The binder covers a patch of TonB, an energy transducer from Desulfovibrio, where a helix runs beside the edge of a beta sheet. The helix offers a mix of hydrophobic, amide and basic side chains, while the sheet offers exposed backbone and a partly charged face. The binder is a nanobody, and all its structures and outcomes here come from a prediction model, so real binding may differ.

Target sequence, possibly a single domain: MENYIHNFMETVRQYWAFASPQGESMACTIDVDVSPDGEIVAYKLIKSSGNKYFDNSALNALVRTQRSGVRLPPPEPLPKGLTIIFNLPKSSRR

Starting nanobody: QVQLVESGGGLVQAGGSLRLSCAASGRTDDIFAMGWFRQAPGKEREIVGAIFSLDDITYYADSVRGRVTISRDYAQNTVYLQMNSLKPEDTAVYYCAAGEPGRRLGLKKAEDWQYWGQGTQVTVSS

Backbone model:
Amino acid sequence: MENYIHNFMETVRQYWAFASPQGESMACTIDVDVSPDGEIVAYKLIKSSGNKYFDNSALNALVRTQRSGVRLPPPEPLPKGLTIIFNLPKSSRR
Amino acid sequence: QVQLVESGGGLVQAGGSLRLSCAASGRTDDIFAMGWFRQAPGKEREIVGAIFSLDDITYYADSVRGRVTISRDYAQNTVYLQMNSLKPEDTAVYYCAAGEPGRRLGLKKAEDWQYWGQGTQVTVSS
């Protein structure tokens, strides 16, 4: 399960595009429903970052993953889905 | 508090084209997604396609892929559905819908969408 969640997050991150304001830490939380065959079937923003462009960029990453046709079958059924935190990575250069 | 009004439905011959419009008013800044659904007689309401906030990402159902295009006019708060190569099986009432990010949104589940227009009839004659 842990390897699946990591792979899921890495896959979705490839579709995530957001240019952050200077040094601000932002995070939002999204519930994602995943079918047994690994299709993203629903999403819900459950905790806003306070910035709607950040929130919508995270939702768009899920939409792009869904549209791509990528299937990420979970090792076990996920009747409650996944809870995902999208956050800005801290810059390691600064 | 979003109002949606469709227009552009009508009668068209098979192989023809039709453009539907959905004008949105009210608190449209709360909308993450706008979509088009259709309902043929005796069938359940099904998604045709959707357009999403920010980058105008689109999704199209397989049954219409390659024949429809969804676009948006931000100045008029209007979403369009351009339908080409129309077939008799495209005959349906077409509905505009909108969804908020704070509500569960299953793209193909009509019951998840919060705002709906009145519908506009599209009839494709053979």

Numbering runs sequentially along each chain, with no antibody scheme. Every change is in the binder, and each candidate is compared with the reference, the best design up to that point. Initially, CDR1 and CDR2 lie against the helix and CDR3 follows the sheet edge.

The first candidate combines F32L in CDR1 with T58A in CDR2, and computed binding drops sharply. Phe32 rests on the target's Asn56, Leu59 and Val63, and the backbone of Thr58 hydrogen-bonds to its Arg67. No reliable complex emerges. Alanine keeps that backbone, so the lost ring is the likelier cause.

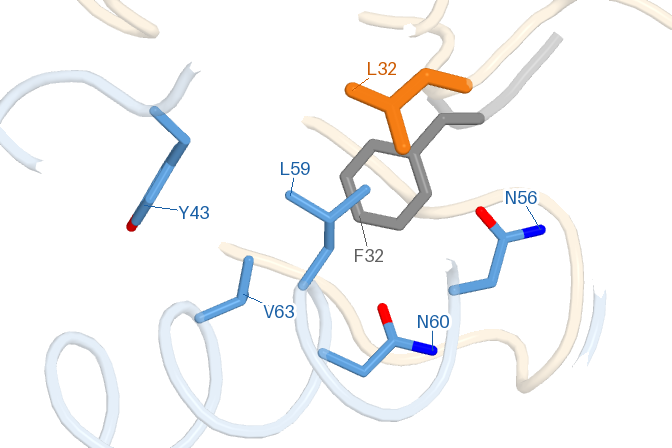
F32L near the target's Asn56, Leu59 and Val63, with the old side chain gray, the new one orange and target residues blue. Each close-up shows one of several predicted models, with close polar atoms joined by dashes; the text goes by what most predictions agree on, which may be fewer bonds.

F52S with R104F is expected to hurt badly. In CDR2, Phe52 covers the target's Val63, while Arg104 in CDR3 forms a salt bridge with its Asp33. The changes remove both the hydrophobic cover and the charge, and the model cannot place the binder with confidence.

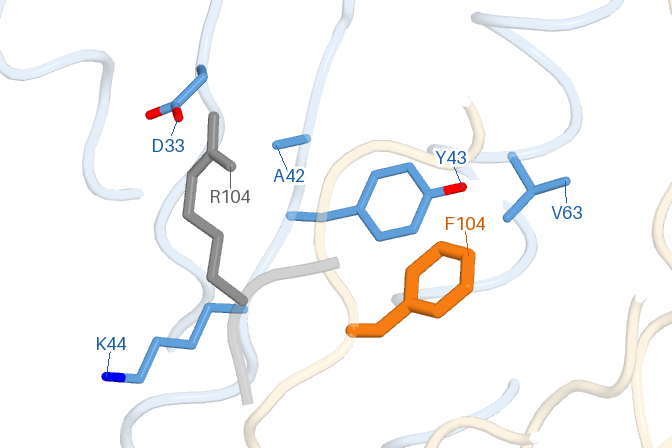
R104F, overlaid on the earlier design's pose, near the target's Asp33, Ala42 and Lys44.

With G102Y and L107R, both in CDR3, computed binding falls a long way. Tyr102 reaches the target's Leu45 and Arg107 its Gln66, where the old residues only grazed the surface, but binder Arg104 loses contact with Lys44. The added bulk or charge may sit poorly, though the contacts hardly explain so large a fall.

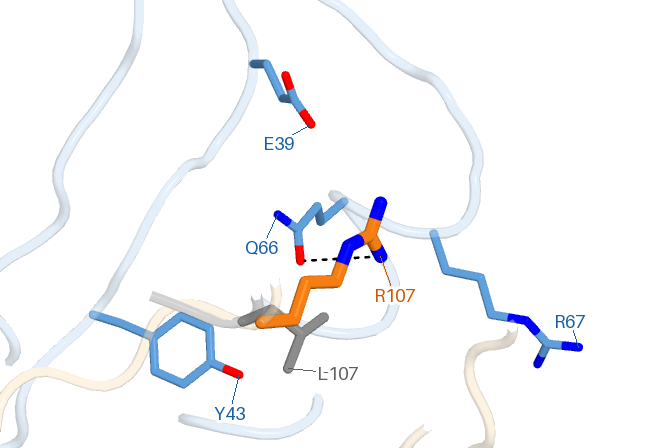
L107R beside the target's Tyr43, Gln66 and Arg67.

Pairing I57V with R103K leaves computed binding about level. Val57 keeps isoleucine's contacts with the target's Asn60 and Arg64, giving up Arg67. Position 103 only skims the sheet with either side chain. The starting design remains the reference.

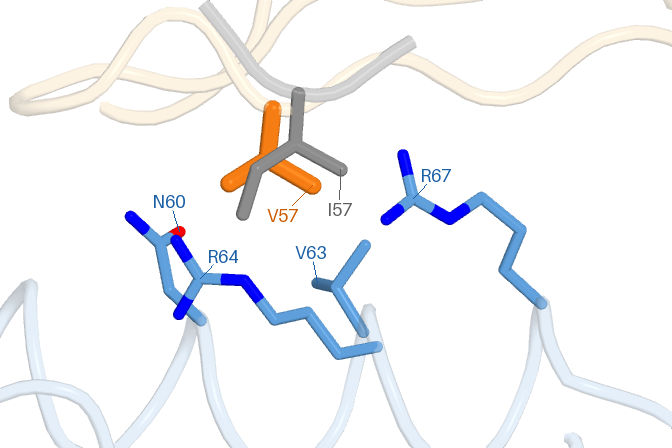
I57V against the target's Asn60, Arg64 and Arg67.

R103A plus R104K is also expected to make little difference. Lys104 preserves the salt bridge to the target's Asp33 and still lies over Ala42 and Lys44. Alanine serves at 103, suggesting that the long side chain there contributes little.

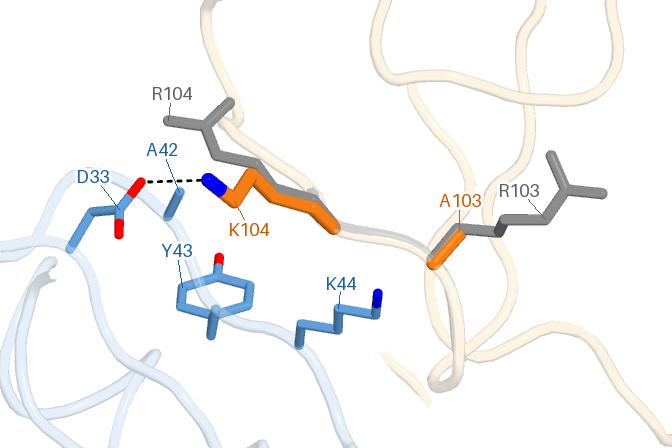
R104K and R103A near the target's Asp33, Ala42, Tyr43 and Lys44.

Computed binding plunges with L105P and L107V. Leu105 makes a backbone hydrogen bond with the target's Tyr43 and leans on that residue, while Leu107 is peripheral. Proline lacks an amide hydrogen and restricts the backbone, which could explain why no dependable pose is found.

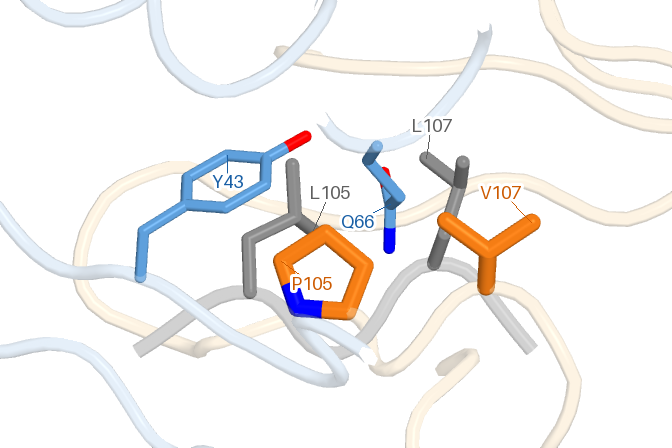
L105P and L107V beside the target's Tyr43 and Gln66.

P101L and G106F together are expected to do serious harm. Pro101 bonds backbone to backbone with the target's Leu45, and Gly106 passes lightly over its Val41 and Ala42. The new pose is uncertain, but replacing both a proline and a glycine could reshape CDR3.

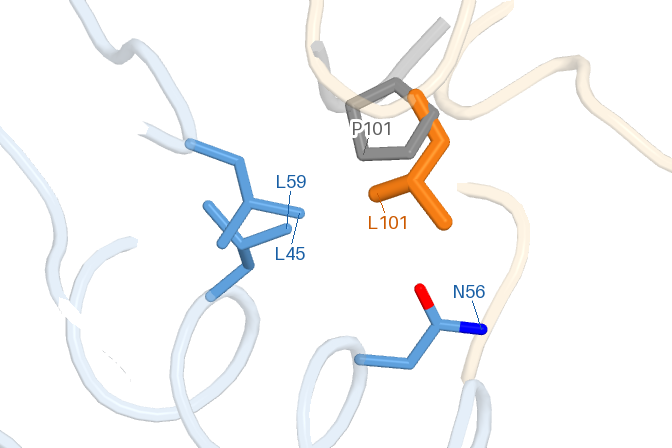
P101L near the target's Leu45, Asn56 and Leu59.

The next candidate carries L105Y and G106W, and computed binding goes far down. Two large rings enter the stretch that pairs with the target's Tyr43. Crowding at the sheet edge is plausible, although there is no trustworthy complex to show it.

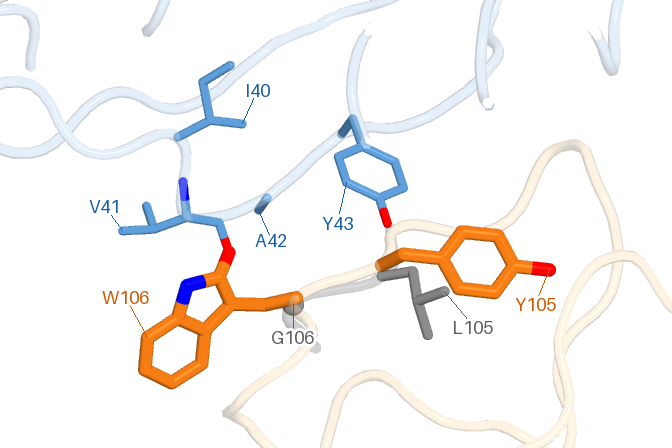
L105Y and G106W along the target's Val41, Ala42 and Tyr43.

A steep loss in computed binding follows F52K with K108L. Lysine puts a charge where Phe52 meets the target's hydrophobic Val63, and leucine removes one near its Glu39, which Lys108 only brushes. Either could contribute, and the binder finds no convincing position.

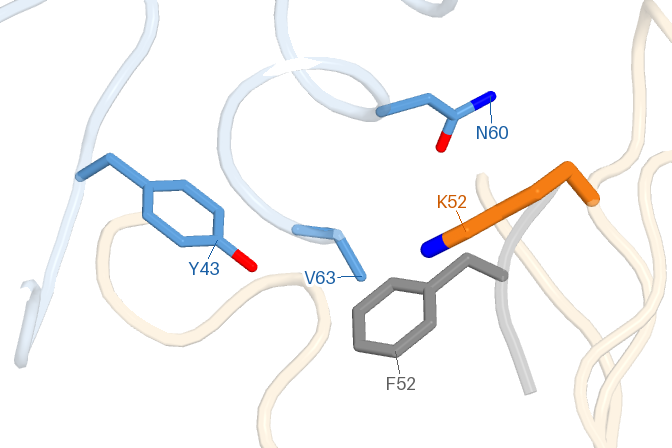
F52K near the target's Asn60 and Val63.

Combining I57W with G106F is expected to hurt severely. Tryptophan is much bigger than the isoleucine nestled among the target's Asn60, Arg64 and Arg67, and a ring again replaces the glycine near the sheet. With the pose unresolved, their effects cannot be separated.

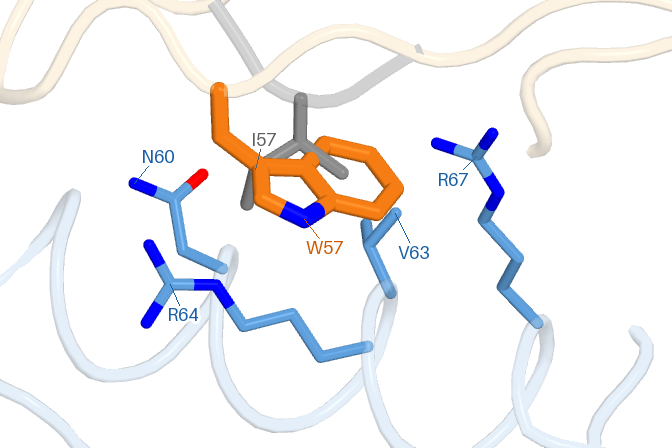
I57W among the target's Asn60, Arg64 and Arg67.

For D29P with L105F, computed binding goes down. Pro29 in CDR1 gives up aspartate's faint touch on the target's Lys52. Phe105 keeps both the backbone bond and the packing with Tyr43, but binder Pro101 comes away from Leu45. The larger ring may shift the loop enough to loosen that neighboring anchor.

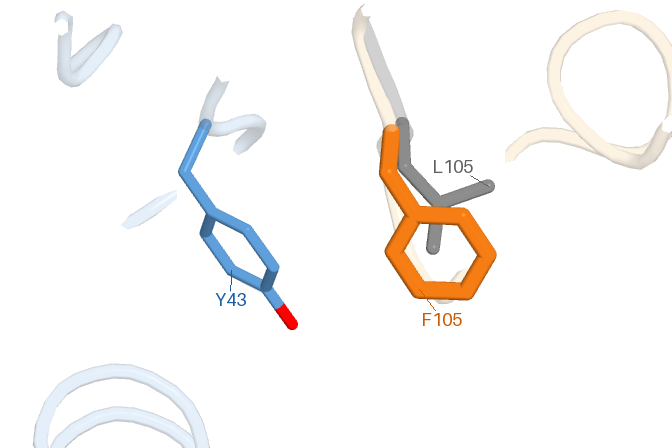
L105F beside the target's Tyr43.

R103G with L107F sends computed binding sharply down. Gly103 stays marginal and Phe107 meets the target's Gln66. Over in CDR2, contacts rearrange, and Ser53 loses its hydrogen bonds to the target's Asn56 and Asn60. This suggests that changes in CDR3 can disturb the fit along the helix.

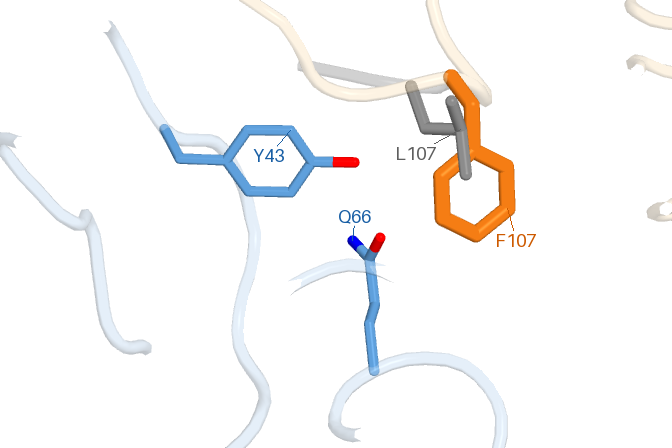
L107F near the target's Tyr43 and Gln66.

R104W together with L107I is expected to help. Trp104 spreads across the target's Asp31, Val32, Asp33, Ala42, Tyr43 and Lys44, and Ile107 settles against Gln66. Arginine's salt bridge disappears, but binder Lys109 now pairs with Asp33. The broad indole probably covers more of the sheet while that acid keeps a partner, though neither change is tested alone. Both carry forward into the new reference.

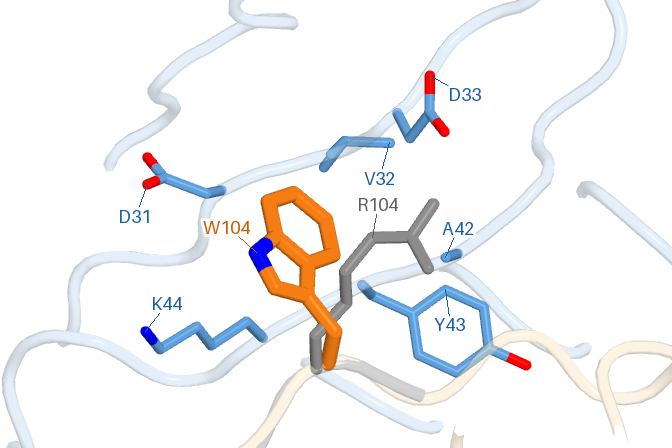
R104W over the target's Asp31, Val32, Asp33, Ala42, Tyr43 and Lys44.

On this background, F52L and P101S lower computed binding. Leu52 still reaches the target's Val63 and adds Asn60, and Ser101 keeps the contacts with Leu45. However, binder Ser53 loses its backbone bond to Asn60, and Ile107 moves from Gln66 to Tyr43. Leucine may support CDR2 less well than the ring does.

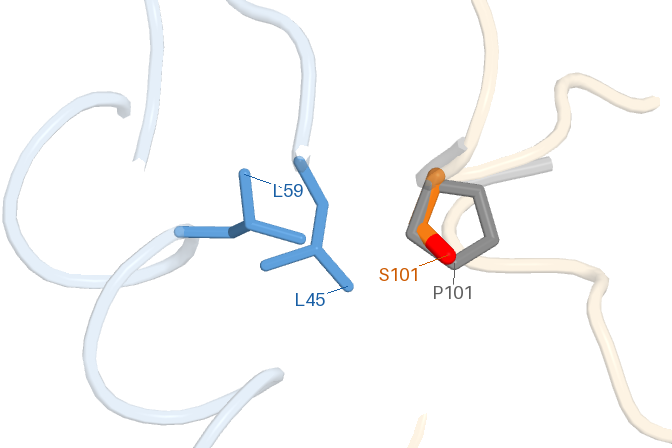
P101S near the target's Leu45 and Leu59.

F32Y with R103K is expected neither to help nor to hurt. Tyr32 retains the ring contacts and adds hydrogen bonds to the target's Asn60 and the backbone of Leu59, while Lys103 stays peripheral. The new bonds may only repay the cost of taking a hydroxyl out of water. The reference stands.

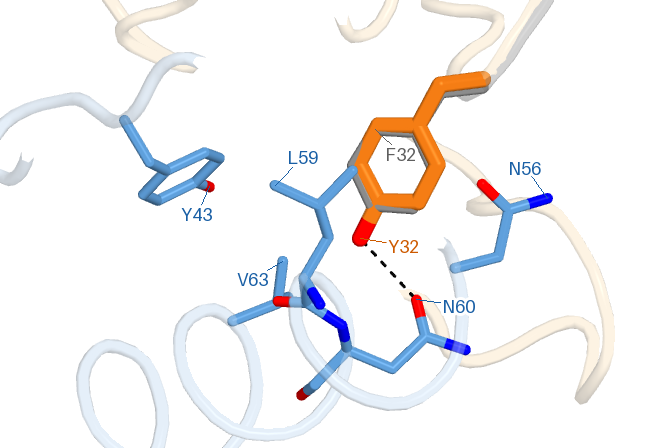
F32Y against the target's Asn56, Leu59, Asn60 and Val63.

Computed binding holds roughly steady with T58D and P101V. Asp58 adds a salt bridge to the target's Arg67, while Val101 still touches Leu45 but loses the backbone bond. Binder Asp29 and Ser53 also lose hydrogen bonds to the helix. Gains and losses may cancel, and neither change is kept.

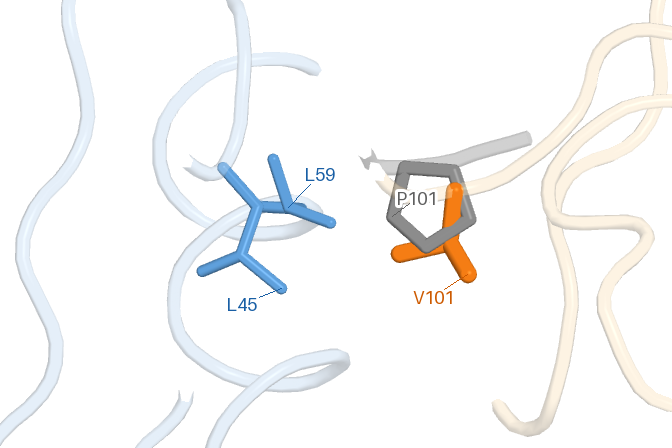
P101V beside the target's Leu45 and Leu59.

With L54G and I57V, computed binding goes up. Gly54 gives up leucine's contacts with the target's Tyr53, Asn56 and Ser57, while Val57 keeps those with Asn60 and Arg64. Binder Ser53 loses its bond to Asn56, but Phe32, Asp55 and Tyr59 gain packing against the target's Asn60, Arg64 and Arg67, respectively. A trimmer CDR2 may sit closer to the helix. The earlier neutral candidate with I57V points toward the glycine, without isolating it. This candidate becomes the reference.

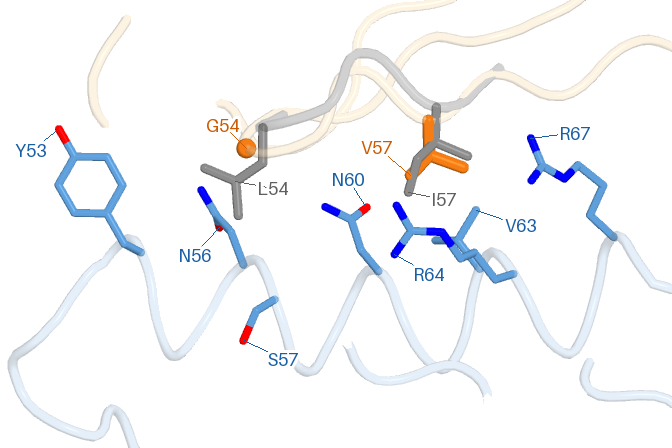
I57V and L54G along the target's Tyr53, Asn56, Ser57, Asn60 and Arg64.

Adding F52L and D112N is expected to hurt greatly. The ring over the target's Val63 is removed again, along with a CDR3 charge that scarcely reaches its Ala42. Unlike the earlier Leu52 candidate, this one has no reliable pose, so Asn112 or the altered CDR2 may matter too.

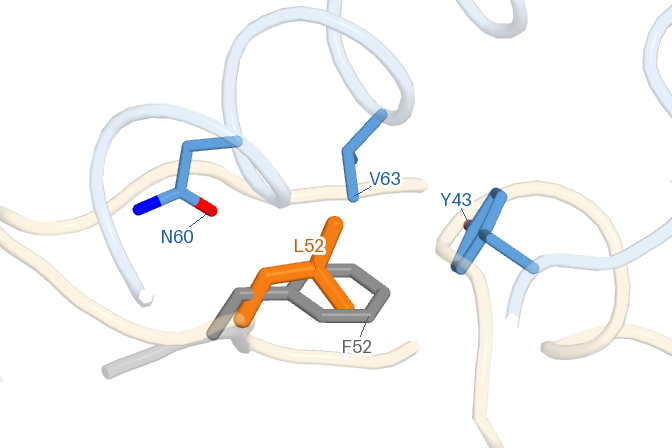
F52L, overlaid on the earlier design's pose, near the target's Asn60 and Val63.

D55L with L105V brings computed binding down heavily. Leucine cannot replace the salt bridge from Asp55 to the target's Arg64, and beta-branched valine may alter the backbone that pairs with its Tyr43. The model offers no firm complex to distinguish these explanations.

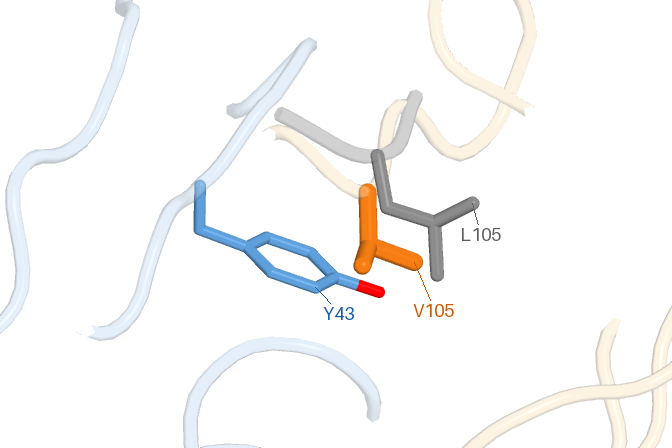
L105V next to the target's Tyr43.

The best design overall carries L54G, I57V, R104W and L107I. Its computed binding is far better than at the start, and its interface is predicted with confidence.

Final nanobody: QVQLVESGGGLVQAGGSLRLSCAASGRTDDIFAMGWFRQAPGKEREIVGAIFSGDDVTYYADSVRGRVTISRDYAQNTVYLQMNSLKPEDTAVYYCAAGEPGRWLGIKKAEDWQYWGQGTQVTVSS

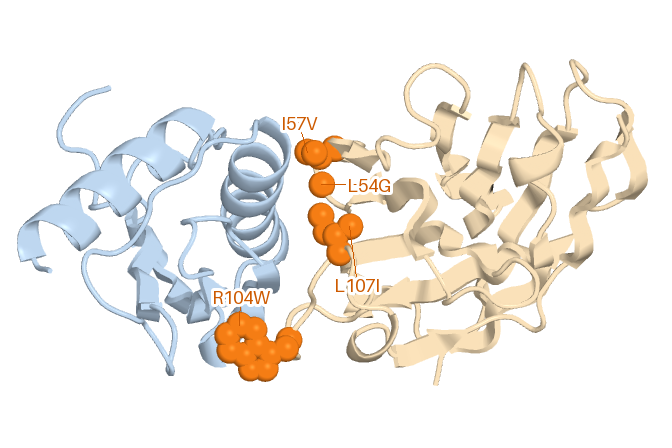
The final complex, with the target pale blue, the binder pale orange and side chains that differ from the start as orange spheres.

The predictions favor a binder that holds helix and sheet together, though the paired changes make individual preferences tentative. On the helix, they favor aromatic rings at binder positions 32 and 52 around the target's Leu59 and Val63, glycine at 54, a compact hydrophobic residue at 57, and Asp55 facing Arg64. The backbones of binder Ser53 and Thr58 bond to the target's Asn60 and Arg67.

At the sheet, they favor binder Pro101 and Leu105 for backbone pairing with the target's Leu45 and Tyr43, and tryptophan at 104 across the face. Binder Lys108 and Lys109 match the target's Glu39 and Asp33, and Ile107 suits Gln66. Position 103 accepts lysine or alanine. The modelled results argue against removing the rings at 32 or 52, replacing Leu105, or putting large rings at 57, 102, 106 or 107.